Student: What surface does this minibinder cover on its target, a stress-response A/B barrel domain-containing protein? Here are the sequences.

Target: MSGITHIVMFAFEPLATPEEVQGVCDRLLALKDKCLDPQTNKPYLKAVSGGKNNSPEGLNGDFTHAFVIEFANEEDREYYLKKDPQHLGFVKGIAGIVSKAQVIDFVPGVFKF

Starting binder: NLTEEEKEEFKTEFHLLLLGGSAPLYMRAIKAAKTKKEKEALFDLFVERAKKTYDLSNPKLAALFEKEKADVLYVVENQ

Here is the predicted structure of the unmutated complex.
Amino acid sequence: MSGITHIVMFAFEPLATPEEVQGVCDRLLALKDKCLDPQTNKPYLKAVSGGKNNSPEGLNGDFTHAFVIEFANEEDREYYLKKDPQHLGFVKGIAGIVSKAQVIDFVPGVFKF
Amino acid sequence: NLTEEEKEEFKTEFHLLLLGGSAPLYMRAIKAAKTKKEKEALFDLFVERAKKTYDLSNPKLAALFEKEKADVLYVVENQ
């Protein structure tokens, strides 16, 4: 059964406090339980994880934190991105705290252009 | 499945939210700063961040930036 891996990297405003940064991280992780399928009223995100960059290579640019969301399918991803009020409220809530986001999605094992 | 128009609309709205949300953060920091020199440095930081982060050739982003810049500058001058 194929799924979709959704990777998000954040850079934060220079003035964002450690408490604000932690709050963004906590709210994103909480989406695992808060994002509900509108027909079943049950959580539909398969996994949500993330952390602070600890790579010693220095290849992270301005991004300090990364998160991974696993979707079961394209329909769940589309609902999450376009309709889910918990995700849309999260996006509004990070305004003024997150300065950049970078996103890449893939289907595991699919590499061909 | 999103059309190209829908992708561009989402991207623009996302950037409008980020830019508009930044100004209140800088206004709070400016009000808390002890000196006018510190307040002016925070204003400059807000401007530099916006120029580096947002495509200000986009007219919606440019219009919002000018409005937010004026609001932050007012706080610098009157706090």

Tutor: It covers a target loop carrying Glu13, Pro14 and Leu15, helical positions Lys82, Val91 and Lys92, and a strand bearing Lys100 and Ala101, mostly using its own first two helices. Every structure and outcome here is computed, with no measurement behind it.

Student: How would swapping binder Leu45 to Phe and Thr53 to Gln change engagement?

Tutor: Predicted engagement weakens greatly. These second-helix residues originally rest against target Pro14 and Lys100, respectively, but afterwards the binder cannot be placed reliably. The larger side chains may fit poorly, though neither swap can be singled out.

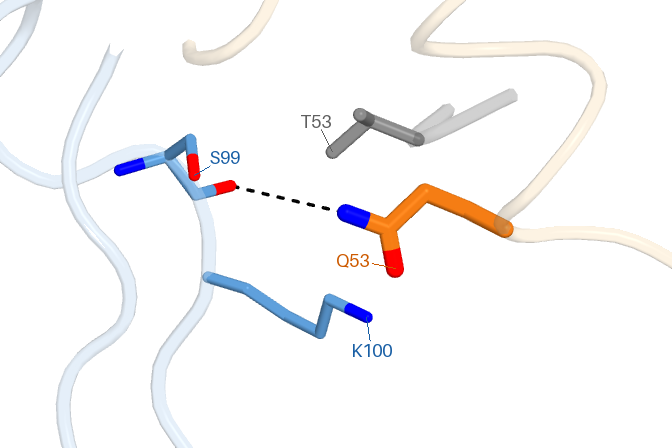
Thr53 to Gln near target Ser99 and Lys100, with the old side chain gray, the new one orange and target residues blue. Here and below, any dashes link polar atoms that lie close in one sampled model; the description keeps to bonds found in a majority of the models.

Student: Do Leu17 to Met and Gly21 to Lys tighten or loosen the modelled complex?

Tutor: They loosen it. In the first helix, Met17 keeps target Val91 but trades Lys92 for Ala95, and Lys21 leans on that same alanine, which glycine only grazes. Binder Leu18 also gains target Ala95, and binder Tyr54 hydrogen-bonds to the target's Ser99 backbone. These gains leave the setback unexplained.

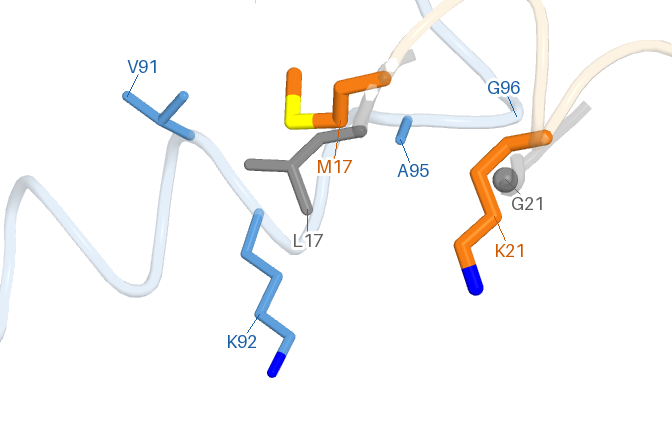
Leu17 to Met and Gly21 to Lys beside target Val91, Lys92, Ala95 and Gly96.

Student: How does Thr53 to Arg compare with the current lead, still the starting design?

Tutor: It probably underperforms by a wide margin. Threonine sits against target Lys100, whereas arginine yields no dependable binding arrangement. A long, positive side chain may be awkward beside that lysine.

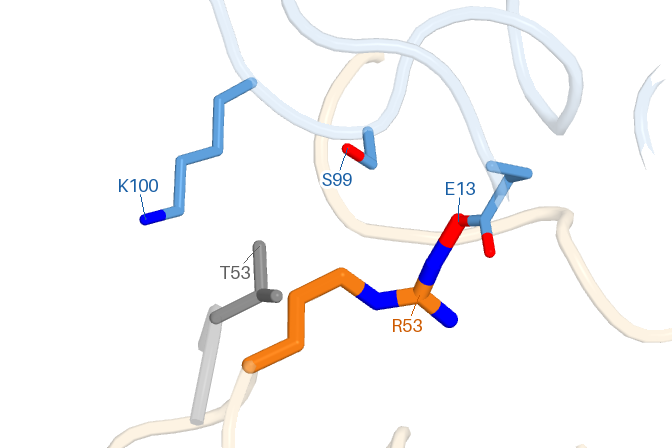
Thr53 to Arg near target Glu13, Ser99 and Lys100.

Student: What would Phe14 to Arg do to engagement?

Tutor: It is predicted to weaken sharply. The first-helix ring lies against target Val91 and Ala101, and with arginine the binder's placement becomes uncertain. That nonpolar patch probably offers little compensation for burying a charge.

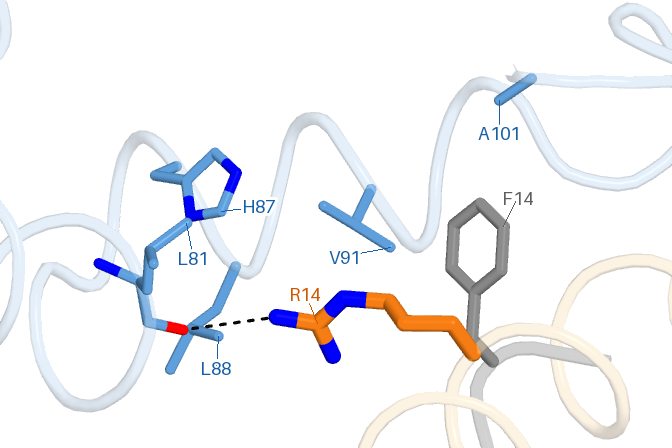
Phe14 to Arg among target Leu81, His87, Leu88, Val91 and Ala101.

Student: Is the complex tighter or looser with Leu25 to Arg and Lys36 to Leu?

Tutor: Tighter in the model, so this design becomes the current lead. First-helix Arg25 retains leucine's contacts with target Glu13 and Leu15, adds packing against target Gly96, hydrogen-bonds to the backbones of Leu15 and Gly96, and forms a salt bridge with target Glu20. Arginine plausibly suits this spot because its stem packs while its charged tip reaches oxygen atoms. Position 36, in the second helix, makes no lasting contact either way, but the swaps come together, so their contributions remain unseparated.

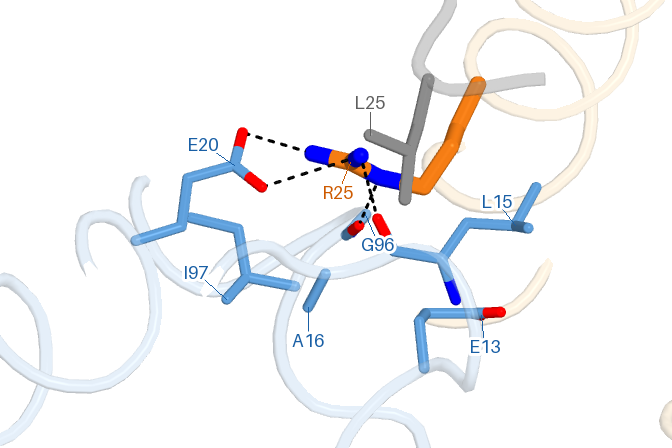
Leu25 to Arg near target Glu13, Leu15, Glu20 and Gly96.

Student: How does a design with Arg25 to Ala and Tyr26 to Phe measure up?

Tutor: It probably falls short of the current lead. Ala25 only brushes target Leu15 and Gly96, losing the hydrogen bonds and salt bridge. Phe26 still meets target Leu15 but lacks the hydroxyl that bonds to target Glu13. Either loss could matter.

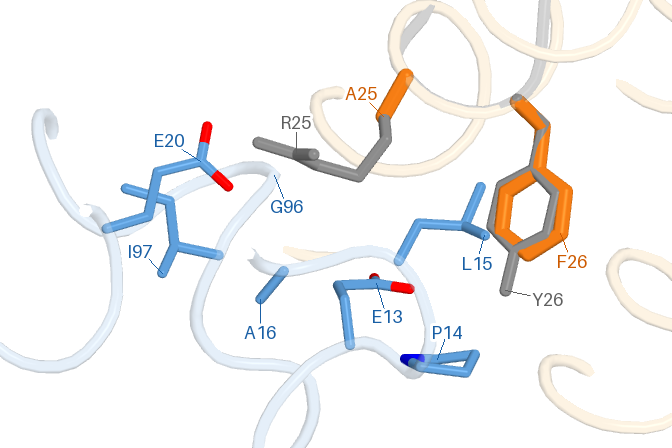
Arg25 to Ala and Tyr26 to Phe near target Glu13, Leu15, Glu20 and Gly96.

Student: How would Gly21 to Ala and Arg25 to Ser affect engagement?

Tutor: Computed engagement is much weaker. Ala21 reaches target Ala95, but Ser25 seems too short to reproduce arginine's polar network. Binder Leu18 and Leu42 also lose their contacts with target Ile94 and Leu15, respectively.

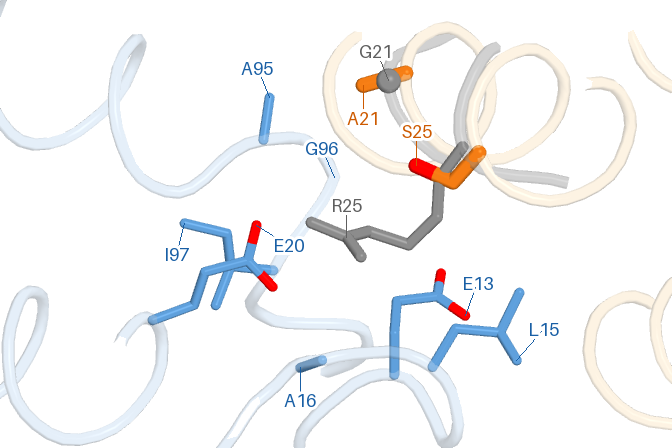
Arg25 to Ser and Gly21 to Ala near target Leu15, Glu20, Ala95 and Gly96.

Student: On the current lead, does Thr53 to Arg tighten or loosen things?

Tutor: The modelled complex loosens. Arg53 keeps target Lys100 and hydrogen-bonds to target Ser99 and the Phe12 backbone. Binder Lys52 gains target Asp62, while binder Arg49 exchanges a hydrogen bond to target Ser99 for a salt bridge with target Glu13, from which binder Arg25 withdraws. The rearrangement may cost more than the new bonds return.

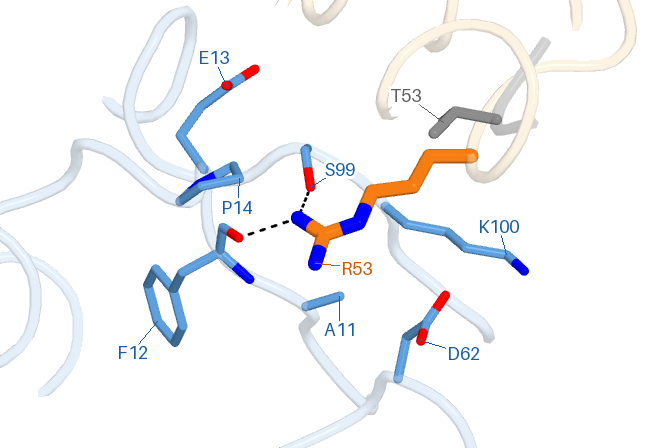
Thr53 to Arg near target Phe12, Glu13, Asp62, Ser99 and Lys100.

Student: Where does Ala70 to Ser stand against the current lead?

Tutor: It probably about matches it, and the swap is not kept. Neither side chain at this third-helix position has a persistent target contact, so the extra hydroxyl presumably matters little.

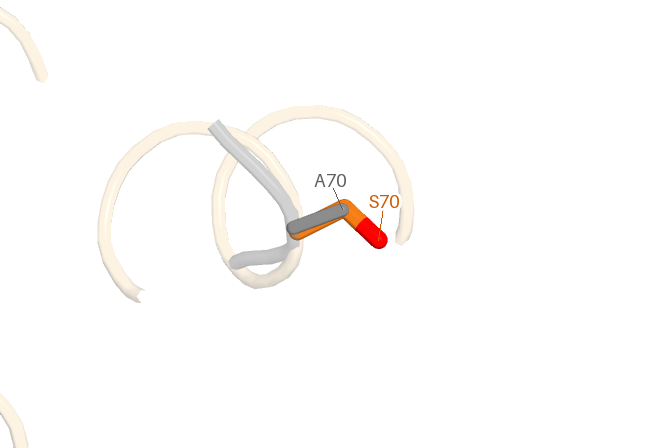
Ala70 to Ser, with no target residue close enough to draw.

Student: How would Leu45 to Arg alter engagement?

Tutor: It is expected to weaken. Leucine nestles against target Pro14, while arginine merely skims that proline and neighboring Leu15. Binder Tyr26 also loses its hydrogen bond to target Glu13. This nonpolar stretch of loop seems to prefer a compact, hydrophobic partner.

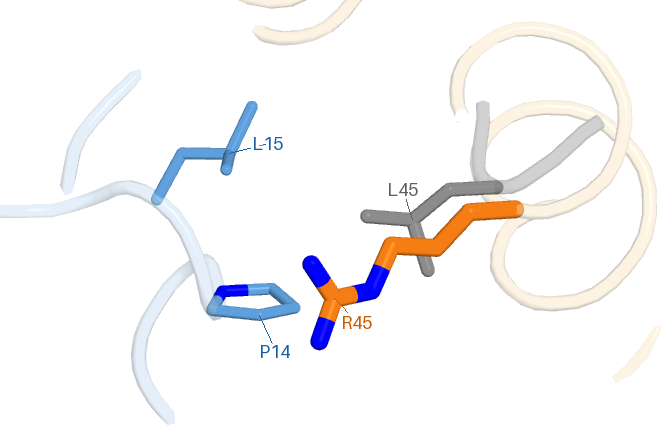
Leu45 to Arg beside target Pro14 and Leu15.

Student: Does Pro24 to Glu make the modelled complex tighter or looser?

Tutor: Tighter, by prediction, and the swap joins the current lead. Neither residue steadily touches the target. Binder Leu2 picks up target Lys82, while binder Arg25 and Tyr26 lose target Glu13 and binder Leu45 loses target Pro14, so contacts do not explain the gain. Proline lacks the backbone hydrogen that helices use for bonding, and replacing it may steady the first helix.

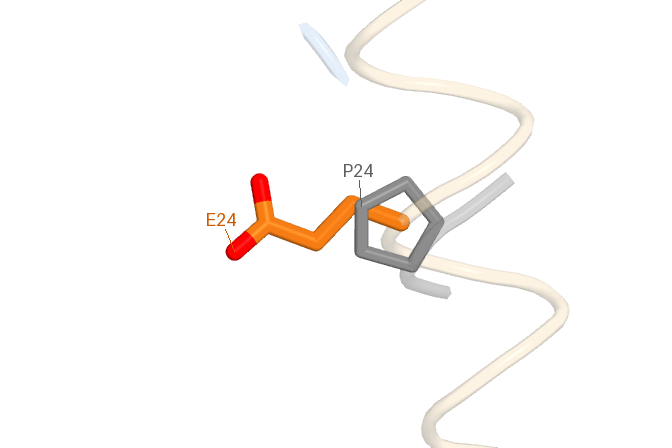
Pro24 to Glu, with no target residue near enough to show.

Student: With Glu24 in the binder, how does Thr53 to Arg compare?

Tutor: It probably trails the current lead. Arg53 forms a salt bridge with target Asp62 and both touches and hydrogen-bonds to target Ser99, but gives up target Lys100. Threonine's compact shape may matter more than extra polar bonds.

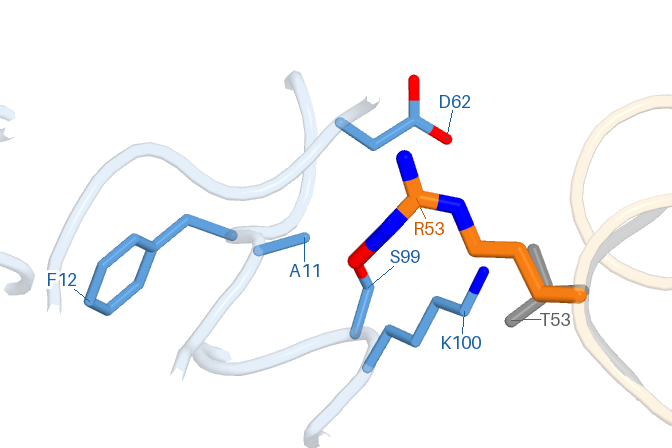
Thr53 to Arg near target Asp62, Ser99 and Lys100.

Student: What happens to engagement with Leu17 to Val and Lys52 to Arg?

Tutor: It weakens in the prediction. Leu17 spans target Val91, Lys92 and Ala95, whereas the shorter valine hardly reaches Val91 and Ala95. Second-helix position 52 has no stable contact before or after. Lost packing is the likelier cause, though it is not isolated.

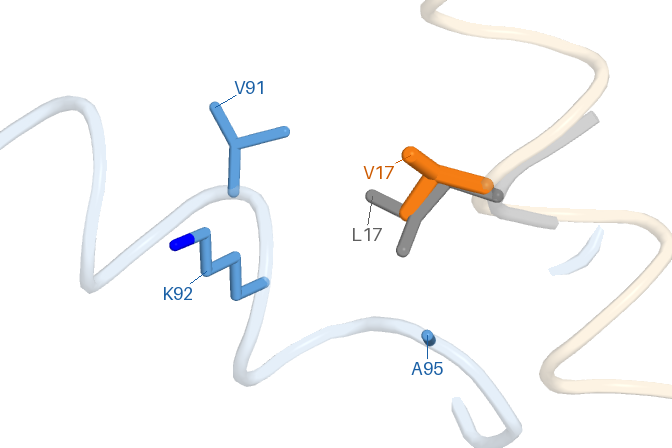
Leu17 to Val beside target Val91, Lys92 and Ala95.

Student: Do Leu2 to Glu and Thr53 to Arg together tighten or loosen the complex?

Tutor: They loosen the computed complex. In the binder's opening loop, Glu2 replaces packing against target Lys82 with a salt bridge, but also approaches the negative target Glu78, which may offset the attraction. Arg53 lies against target Ser99 instead of Lys100. Since that swap fares poorly alone, glutamate's own effect is unclear.

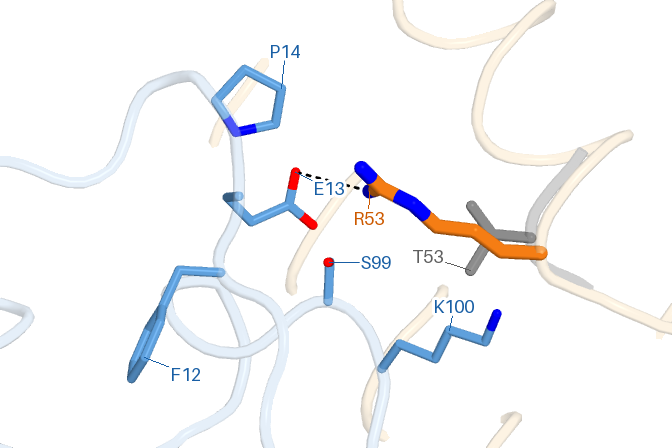
Thr53 to Arg near target Phe12, Glu13, Pro14, Ser99 and Lys100.

Student: How do Phe14 to Arg and Ser22 to Gly fare against the current lead?

Tutor: They probably do far worse. Phe14 covers target Val91, Ile94 and Ala101, of which arginine keeps only Val91. Gly22 loses serine's hydrogen bond to target Glu13 and may make the first helix more flexible. Binder Leu2 also leaves target Lys82.

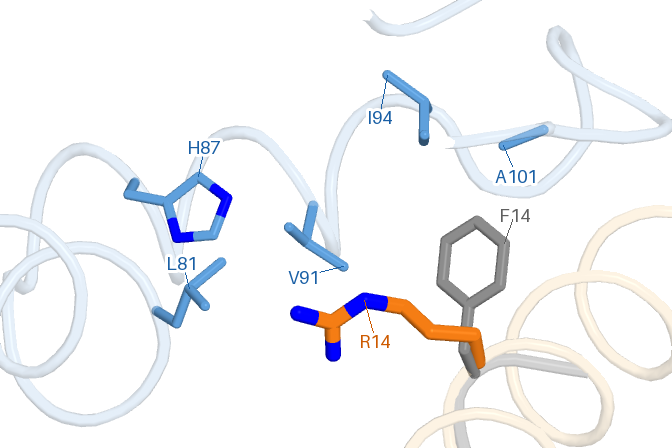
Phe14 to Arg near target Val91, Ile94 and Ala101.

Student: How would Leu18 to Phe and Arg49 to Ala change engagement?

Tutor: Predicted engagement drops. In the first helix, Phe18 extends from target Ile94 to Ala95 and Val98, yet binder Phe14 loses that isoleucine, perhaps through crowding. In the second, Ala49 gives up arginine's contact with target Pro14. Binder Leu2 loses target Lys82 as well.

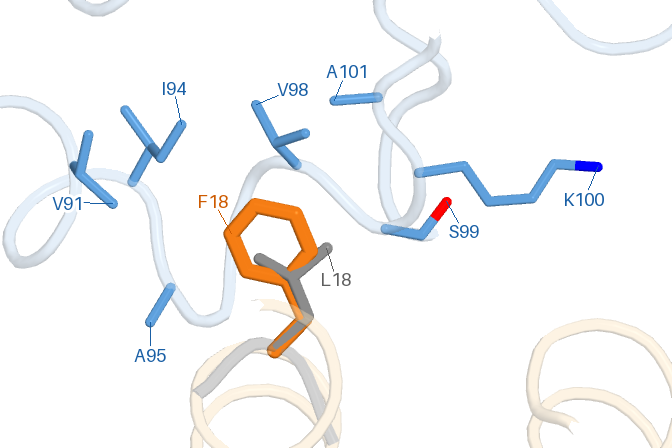
Leu18 to Phe near target Ile94, Ala95 and Val98.

Student: Is the modelled complex tighter or looser with Leu18 to Glu and Arg49 to Phe?

Tutor: It is predicted to be far looser. Leu18 and Arg49 meet target Ile94 and Pro14 in the current lead, but this design has no trustworthy placement. A charge facing isoleucine could be costly, although either swap may contribute.

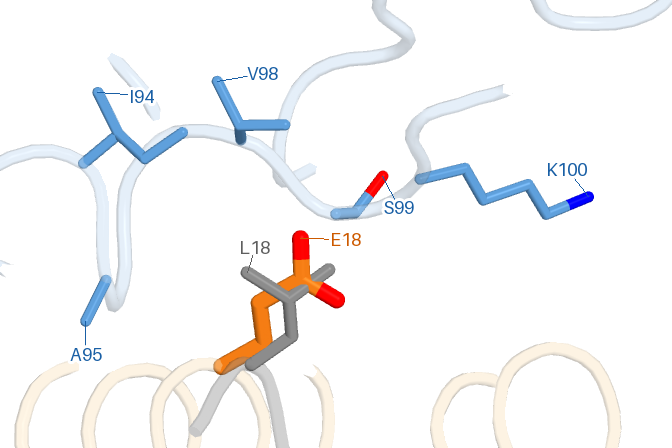
Leu18 to Glu near target Ile94, Ala95, Val98, Ser99 and Lys100.

Student: Which design comes out best overall?

Tutor: The one carrying Pro24 to Glu, Leu25 to Arg and Lys36 to Leu. It is predicted to be far better than the start, with a confidently modelled interface.

Final binder: NLTEEEKEEFKTEFHLLLLGGSAERYMRAIKAAKTLKEKEALFDLFVERAKKTYDLSNPKLAALFEKEKADVLYVVENQ

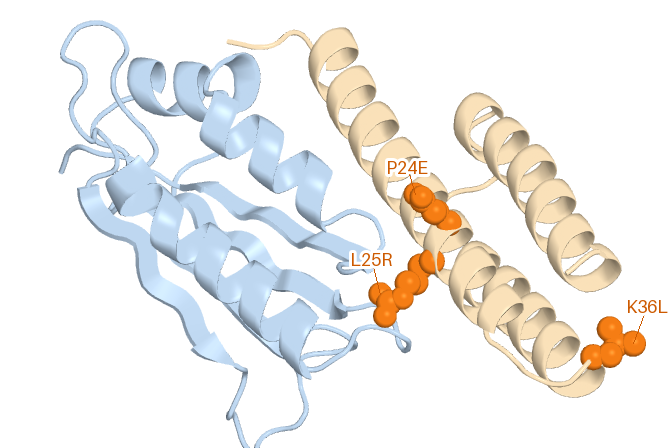
The whole final complex, with the target pale blue, the binder pale orange and side chains that differ from the start as orange spheres.

Student: So what does this target want from a binder?

Tutor: The predictions favor hydrophobic Phe14, Leu17 and Leu18 on the binder, covering the target patch around Val91, Ile94, Ala95 and Ala101. They favor designs with a long, positive side chain at 25, where arginine reaches target Glu20 and the Leu15 and Gly96 backbones, and glutamate over proline at 24.

Around these, binder Ser22 hydrogen-bonds to target Glu13, and binder Tyr54 to the target's Ser99 backbone. Binder Tyr26 and Leu42 cover target Leu15, while binder Leu2, Arg49 and the compact Thr53 rest against target Lys82, Pro14 and Lys100, respectively.

The predictions disfavor arginine at binder positions 14, 45 and 53, even where it adds bonds. Less certainly, because those swaps come in pairs, they also discourage shortening 17 or 25 and putting bulk or charge at 18.